# Shaping a nanobody against the secreted protein NIS1

The surface that this nanobody covered on NIS1, a secreted protein from fungi of the order Diaporthales, consisted mostly of β-strands, with some loop residues alongside. It mixed aromatic and aliphatic side chains with charges of both signs. All structures and binding effects described here were predicted by computation, and none was measured.

Target sequence: MRASSVLTASASLFSLAHARIFGVGVPSTIKPGDTFDLIIEAQNYIQPVTDVAIAVGYSLGGAPAADGLGIFLTAFDLVDESNVPVNYNKSVTLPATAHTGAATFTASLTTLYGARYEPTLVPFSISFTIGNETSTAYVYDGL

Starting nanobody: QVQLVESGGGLVQPGRSLRLSCAASGYIKMILDMAWYRQAPGKQRELVASITIFGDTIYADSVKGRFTISRDNGKNTVYLQMNSLKPEDTAVYYCNVNERDYWGQGTQVTVSS

In silico complex, binder last:
Amino acid sequence: MRASSVLTASASLFSLAHARIFGVGVPSTIKPGDTFDLIIEAQNYIQPVTDVAIAVGYSLGGAPAADGLGIFLTAFDLVDESNVPVNYNKSVTLPATAHTGAATFTASLTTLYGARYEPTLVPFSISFTIGNETSTAYVYDGL
Amino acid sequence: QVQLVESGGGLVQPGRSLRLSCAASGYIKMILDMAWYRQAPGKQRELVASITIFGDTIYADSVKGRFTISRDNGKNTVYLQMNSLKPEDTAVYYCNVNERDYWGQGTQVTVSS
Repeated sequence: MRASSVLTASASLFSLAHARIFGVGVPSTIKPGDTFDLIIEAQNYIQPVTDVAIAVGYSLGGAPAADGLGIFLTAFDLVDESNVPVNYNKSVTLPATAHTGAATFTASLTTLYGARYEPTLVPFSISFTIGNETSTAYVYDGL
Repeated sequence: QVQLVESGGGLVQPGRSLRLSCAASGYIKMILDMAWYRQAPGKQRELVASITIFGDTIYADSVKGRFTISRDNGKNTVYLQMNSLKPEDTAVYYCNVNERDYWGQGTQVTVSS
């Protein structure tokens, strides 16, 4: 049964874990056509949270138009990973048609926030390079 | 590079009240929650109270019914109304945003007869 992570936090344990996504990371350089890991950073948090989904995109140059994601890449259902204070990965592929140069990776996290489960959009934006090899080095954005 | 400035501390007798405030400034992507923590000498920093951008609150058991957290979202400011103060409340009080490891200088609260 898929239940809200907030419901599992109702256990009587004194050290009940709530966790929140506080950041995301991508390789500092990504080659067109490569599949890379999106790192989702999660840590302990003191209020109830249900992370619902994250949608990701990119744009050439700077950030896309306000509240936009640029060119859509993919989206993920996160409910089963919510409230675990451990970083995890999601696989994303940069299209083979992506143009090289300076770029911005954009994410929109949808989460149900606090004791009232308020639907909230949490944005992330990361400068990276579309280049000849996907790096092992990562760049991050966070709260 | 968040800057947090706590104020309102002081020396008071048991049973009295204080109101703390903290303004957050600098680069702040989004303030989803604000909190008060305290640290007494030789002890770990502990949560006192937390409030989300929507007004949901959590209190430490030791302060429930005596302390009230509130915030002004337009000013990025959090407050702590501290009533019925006890010697056990003596500590440096720190505000916090988004549960990140950014801390100001804090404000000293001393409750002593």

Residues are numbered sequentially along each chain, without an antibody numbering scheme. In the starting model, all three of the nanobody's binding loops (CDRs) met NIS1. CDR1 formed salt bridges with target R20 and D141, CDR2 lay against target I46, Q47, Y113, R116 and E118, and CDR3 reached target R20, F22, Q43, Y45 and L143. A script chose the mutations, and each step was made on the running best and compared with it.

## CDR3 beside target R20

Step 1, N98→M, made predicted binding suffer badly. The binder's asparagine had rested against target L143 while its backbone hydrogen-bonded to target R20. With methionine, the nanobody could not be placed reliably on the target. A longer, nonpolar side chain may have disturbed the loop, but there were no new contacts to confirm this. The starting design remained the running best.

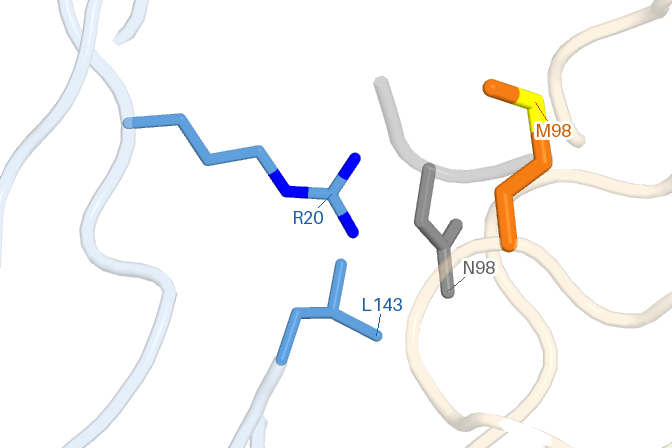
N98→M near target R20 and L143, with the old side chain in gray, the new one in orange and target residues in blue. Dashes in these pictures mark polar contacts in a single prediction; the text goes by what most predictions agree on, which may be fewer bonds.

## CDR2 and its neighbouring loops

In step 2, introducing S50→W in CDR2 raised predicted binding. Serine had touched only target I46, whereas tryptophan spread across target Y45, I46 and Q47. The broad ring probably covered this loop well enough to outweigh several losses: binder D33 gave up a hydrogen bond to target Y113, and binder L47 and T52 parted from target I46 and Q47, respectively. W50 was carried forward.

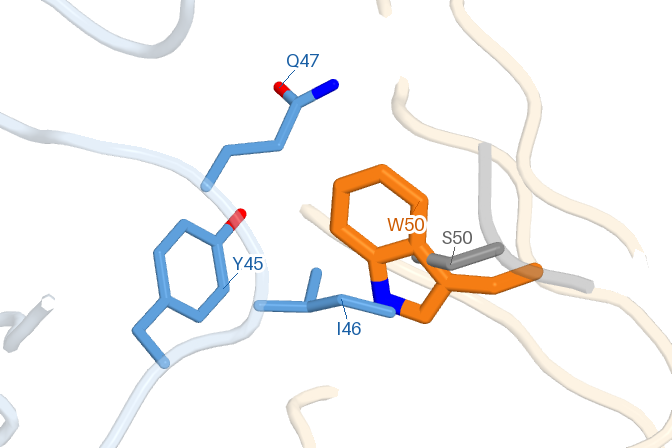
S50→W beside target Y45, I46 and Q47.

Step 3, F54→L in CDR2, was predicted to be detrimental to binding relative to the running best. Phenylalanine had leaned on target Y113 and E118, and leucine kept only the contact with E118. The smaller, branched side chain apparently could not stand in for a flat ring, and F54 stayed.

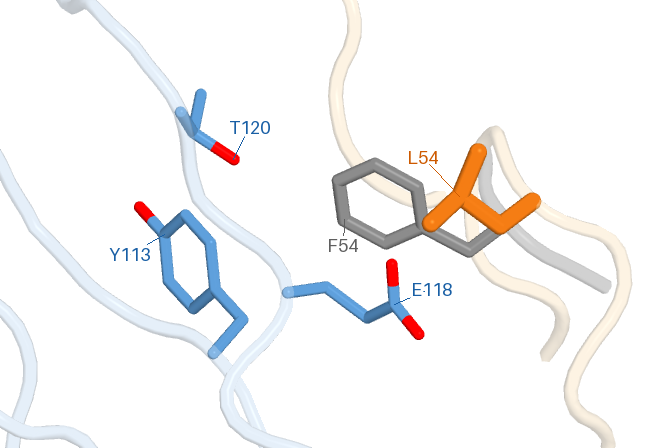
F54→L with target Y113, E118 and T120.

Step 4 paired M30→R in CDR1 with W50→S, and modelled binding suffered greatly. Binder M30 had made nonpolar contact with target V122 and L143, while arginine instead hydrogen-bonded to the backbone of target L121. Serine touched target I46 and hydrogen-bonded to Q47 but could not reach Y45. Undoing the tryptophan presumably explained part of the loss, and putting a charge on a hydrophobic patch may have added to it. Neither mutation was kept.

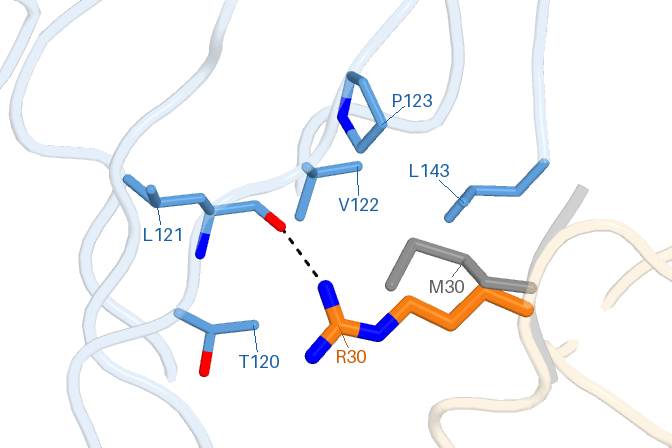
M30→R near target L121, V122 and L143.

In step 5, introducing W50→I and N98→D lowered predicted binding sharply. No dependable arrangement of the complex emerged, so nothing could be said about what replaced the tryptophan on the target's Y45 loop or the asparagine beside target R20. Aspartate might seem a natural partner for that arginine, but its effect could not be separated from the loss of the ring. The pair was discarded.

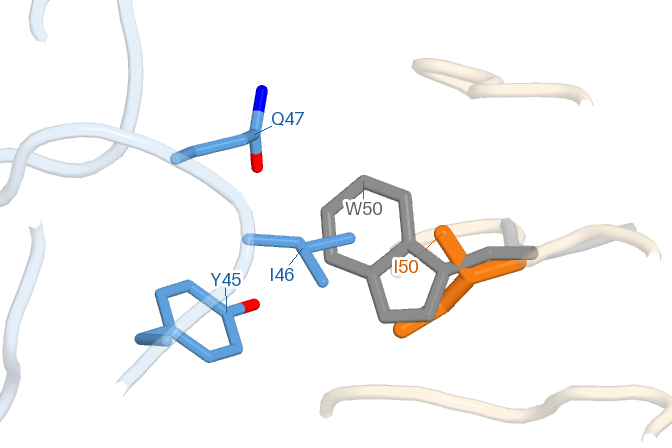
W50→I with target Y45, I46 and Q47.

Step 6, W50→S with F54→H, was computed to be unfavourable for binding. Serine again left target Y45 out of reach. Histidine stayed against target E118 and hydrogen-bonded to target T120 and, through its backbone, to R116, but it lost the phenylalanine's contact with target Y113. The new polar bonds apparently did not repay the lost aromatic surface, although histidine itself was not necessarily at fault. The running best stood.

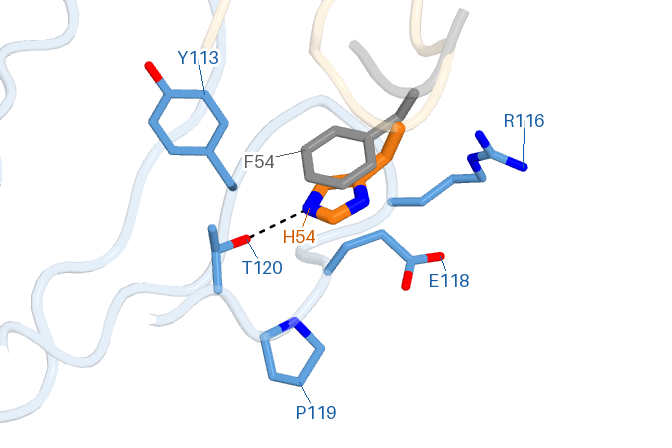
F54→H among target Y113, R116, E118 and T120.

## CDR1 and CDR3 around target R20 and L143

With N98→F and E99→T in step 7, predicted binding fell steeply. These CDR3 positions had made backbone hydrogen bonds to target R20 and Q43, respectively, and both bonds disappeared. Phenylalanine lay against target R20, Q43 and Y45, while threonine met target L143, which suggested a rearranged loop. Binder L32 also lost touch with target Y113, and binder W50 with target Q47. Both mutations were dropped.

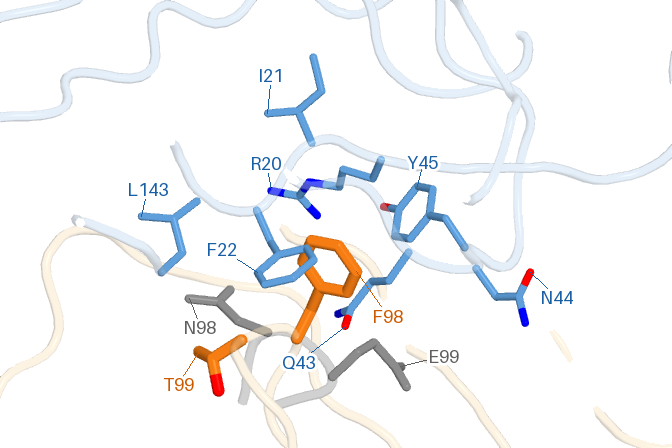
N98→F and E99→T near target R20, Q43, Y45 and L143.

In step 8, introducing L32→D in CDR1 greatly lowered expected binding. Leucine had nestled against target Y113 and L143, whereas aspartate found no lasting partner. Binder K29 and I31 picked up contacts, but binder D33 lost its salt bridge to target R20, and binder M30 and W50 left target V122 and Y45. A charge that is costly to strip of water probably unsettled this nonpolar spot and its surroundings. L32 was retained.

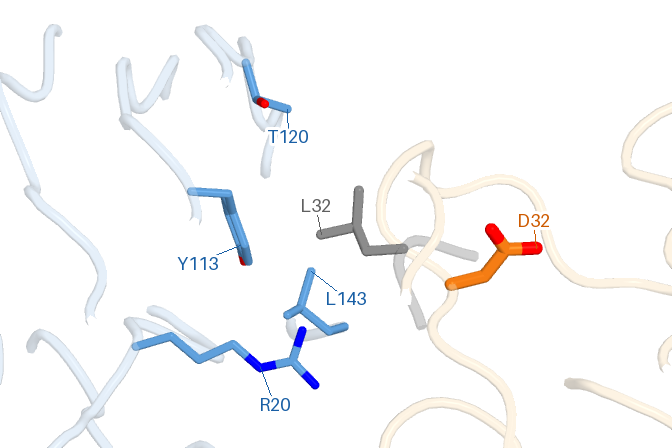
L32→D with target R20, Y113, T120 and L143.

Step 9, M30→R with R100→K in CDR3, was predicted to harm binding. Arginine at position 30 again exchanged contact with target V122 and L143 for a hydrogen bond to the backbone of target L121. Lysine kept the bond to the backbone of target L143 and rested on that residue, but no longer met target F22. Hydrogen bonds from binder K29 to target P123 and from binder E99 to target Q43 also vanished. Either mutation could have been responsible, and neither was kept.

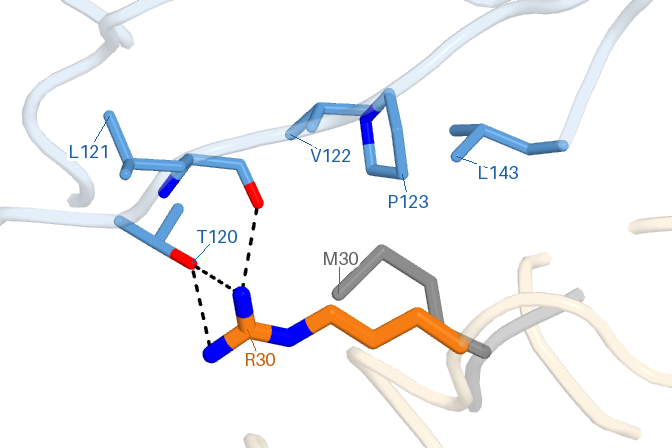
M30→R beside target T120 through P123 and L143.

Under D33→E and E99→D in step 10, predicted binding was essentially unaffected. Glutamate at position 33 preserved the salt bridge to target R20 and still lay against and hydrogen-bonded to target Y45. Aspartate at position 99 preserved the backbone bond to target Q43. Both sites seemed to tolerate a small change in length with the charge conserved, and the running best stayed as it was.

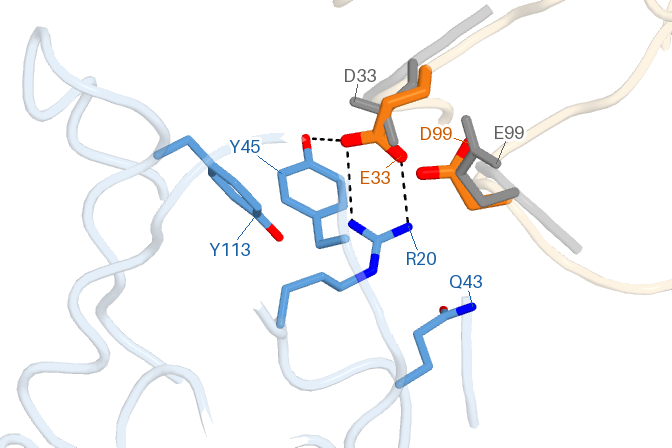
D33→E and E99→D with target R20, Q43, Y45 and Y113.

## CDR2 along target R116 to T120

In step 11, introducing F54→Y and D56→R raised predicted binding. Tyrosine gave up target Y113 but stayed against E118, and it added hydrogen bonds to target T120 and the backbone of P119, as its hydroxyl group allows. Binder D56 had formed a salt bridge with target R116. Arginine bridged to target E118 instead and lay along both residues, despite the nearby positive charge of R116. The gain could not be assigned to either mutation alone, and both were carried forward.

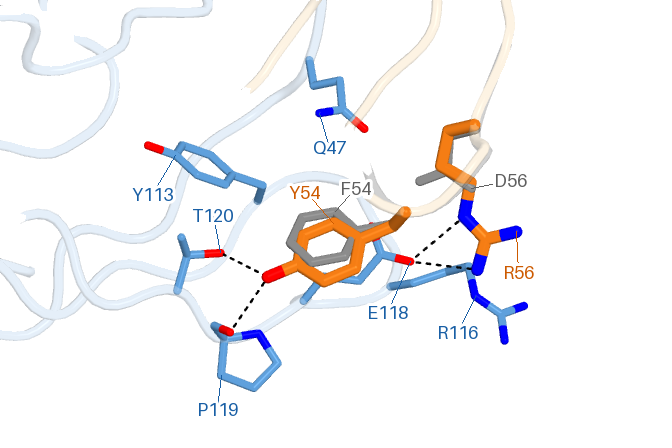
F54→Y and D56→R near target Y113, R116, E118, P119 and T120.

## CDR1 and the surface around target Y45

Step 12, M30→L with I58→V in CDR2, was predicted to be about neutral for binding. Leucine kept the methionine's contact with target V122, though not the one it had by then made with P123. Valine only grazed target I46, where isoleucine had sat firmly. Both replacements remained hydrophobic, which may explain why trimming them mattered little. They were not adopted.

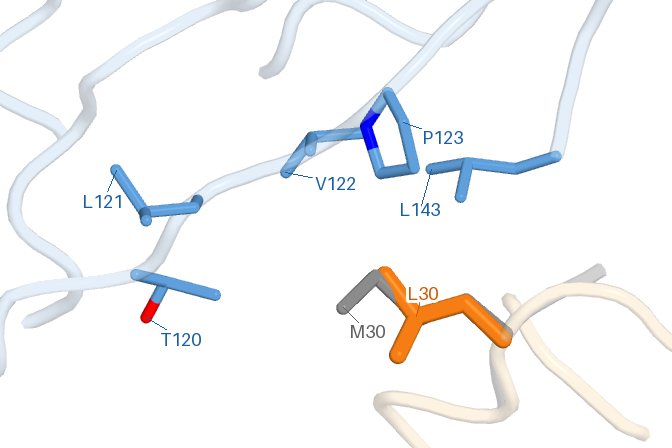
M30→L near target V122, P123 and L143.

With D33→W in step 13, computed binding suffered severely. Aspartate had paired with target R20 and had both touched and hydrogen-bonded to target Y45. The tryptophan variant had no trustworthy position on the target. Since glutamate had been tolerated here, the likely causes were the missing negative charge, the much greater bulk, or both. D33 stayed.

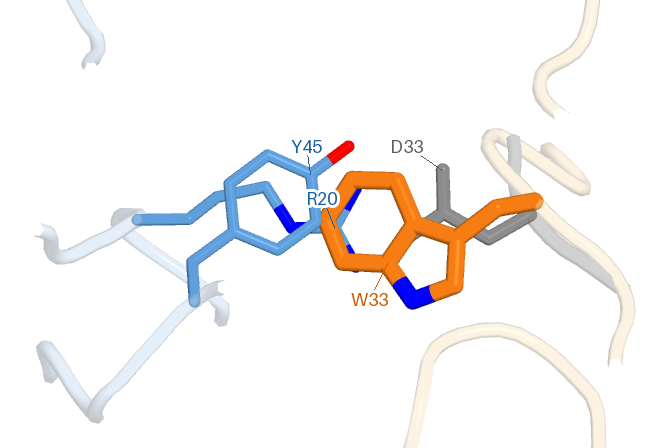
D33→W laid onto the earlier design's pose, beside target R20 and Y45.

In step 14, introducing K29→W together with D33→W lowered predicted binding drastically. Binder K29, in CDR1, had formed a salt bridge with target D141, hydrogen-bonded to the backbone of target P123 and touched G142. With this lysine and the partner of target R20 both replaced, the binding geometry was again uncertain. D33→W had done as much alone, so the step revealed little about position 29. The variant was set aside.

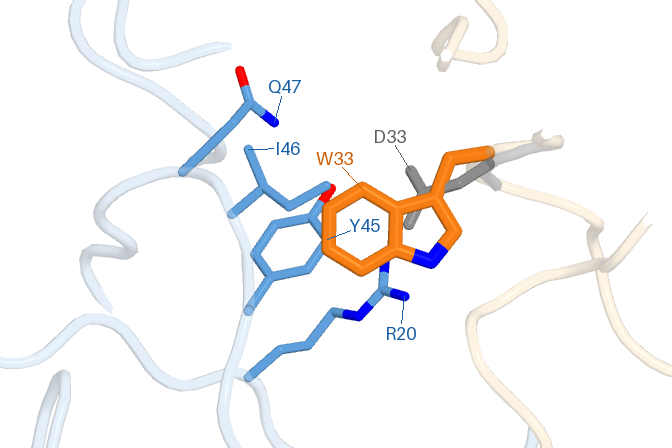
D33→W with target R20 and Y45, the variant superimposed on the earlier design's pose.

Step 15, K29→Y with E99→V, was expected to be strongly detrimental to binding. Tyrosine rested against target D141 but reproduced neither the salt bridge nor the hydrogen bond to target P123. Valine touched target Y45, while the backbone bond from position 99 to target Q43 was lost. Trading polar interactions for simple surface contact probably caused the decline, though each site's share was unknown. Neither mutation was retained.

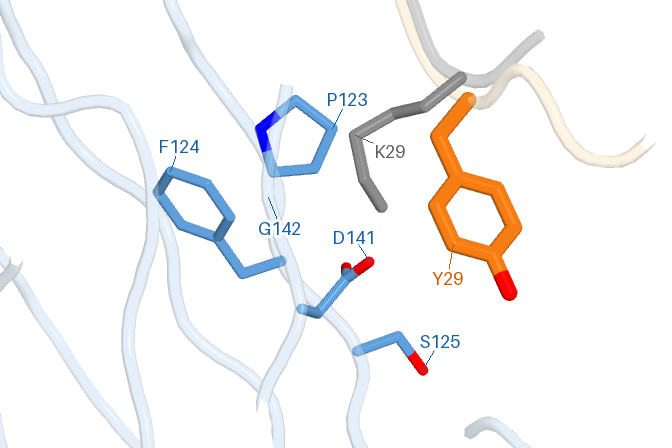
K29→Y near target P123, D141 and G142.

Step 16 combined M34→Y in CDR1 with E99→M, and predicted binding improved. Methionine at position 99 kept the backbone bond to target Q43 and added contact with target Y45 and I46, a patch that suits a flexible, nonpolar side chain. Position 34 made no consistent contact with the target before or after, although an indirect effect remained possible. Binder K29 also settled against target P123, and binder M30 against target L143. Both mutations entered the running best, with their contributions unresolved.

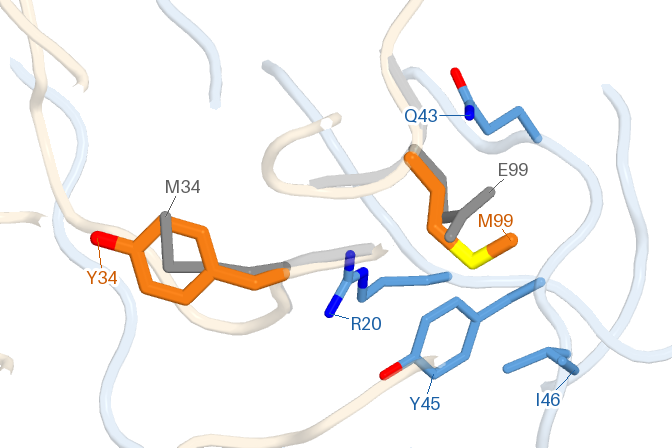
E99→M and M34→Y with target R20, Q43, Y45 and I46.

## The target's stretch from Y113 to V122

In step 17, introducing L32→W lowered modelled binding by a wide margin. Leucine had fitted against target R20, Y113 and L143. Tryptophan kept Y113 and L143 and reached target T120 and V122, but it left R20, and binder M30 lost target L143. These contacts did not readily explain so large a drop, though the ring may have crowded the site. L32 was kept.

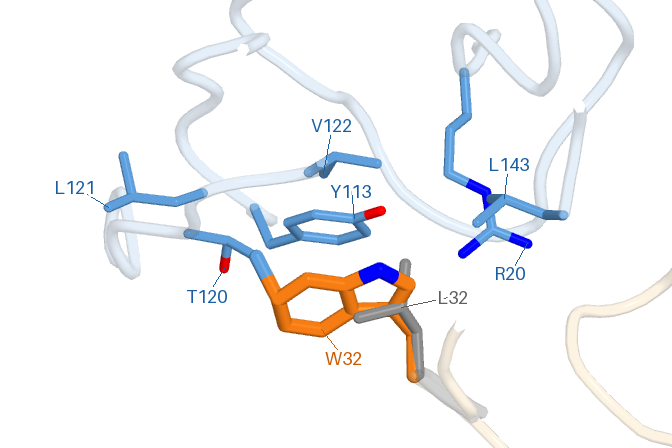
L32→W among target R20, Y113, T120, V122 and L143.

Step 18, R56→G in CDR2, was predicted to be very damaging to binding relative to the running best. Arginine had lain along target R116 and E118 and formed a salt bridge with the latter, whereas glycine held on to nothing. This suggested that the arginine contributed substantially, although glycine may also have loosened the loop. R56 remained.

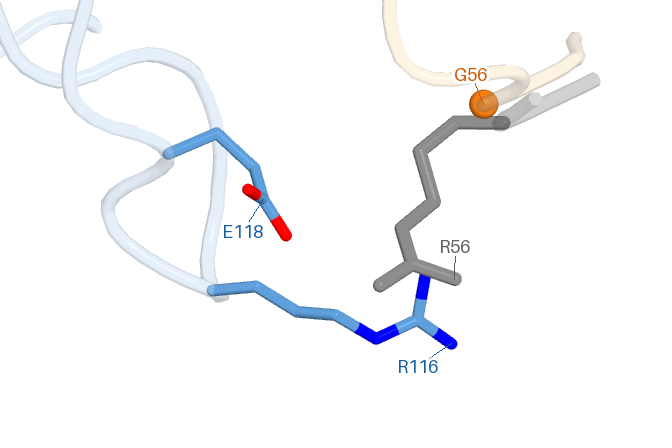
R56→G beside target R116 and E118.

## What the NIS1 surface asked of a binder

The best design overall came from step 16 and was predicted to bind far better than the start. It carried M34→Y, S50→W, F54→Y, D56→R and E99→M, and its interface was modelled with confidence.

Final nanobody: QVQLVESGGGLVQPGRSLRLSCAASGYIKMILDYAWYRQAPGKQRELVAWITIYGRTIYADSVKGRFTISRDNGKNTVYLQMNSLKPEDTAVYYCNVNMRDYWGQGTQVTVSS

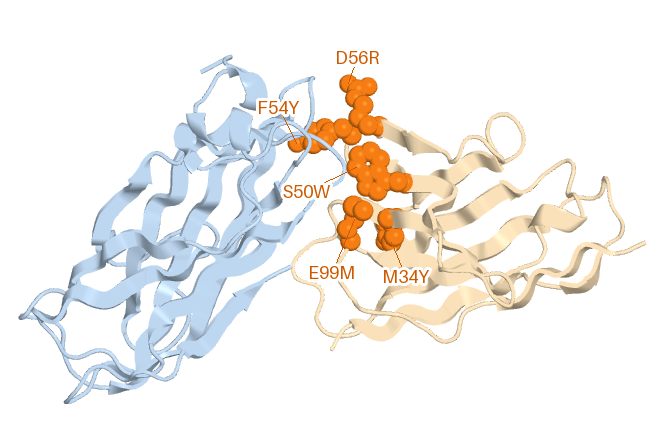
The whole final complex, with the target in pale blue, the binder in pale orange and the side chains that differ from the start as orange spheres.

In CDR1, the predictions favoured keeping the starting chemistry at the interface. That meant an acidic side chain at binder position 33 for target R20 and Y45, and a medium-sized hydrophobic one, leucine, at position 32 against target Y113 and L143. Paired mutations also pointed, less firmly, to lysine at position 29 for target D141 and to methionine or leucine at position 30 for target V122.

In CDR2, they favoured tryptophan at position 50 across target Y45, I46 and Q47, and an aromatic ring at position 54. The best combination tried put tyrosine there and arginine at position 56, both against target E118. In CDR3, they favoured asparagine at position 98 and intact backbone bonds to target R20 and Q43. Methionine at position 99, tested only alongside binder Y34, added nonpolar contact, and arginine at position 100 maintained the contact with target F22.

The predictions argued against tryptophan at binder positions 32 and 33, a charge at position 32 and probably at 30, and smaller side chains at positions 50, 54 and 56. Every variant that replaced binder N98 also fared far worse. Added surface tended to help predicted binding where it covered the target's Y45 loop and left the salt bridges of CDR1 and the backbone bonds of CDR3 in place.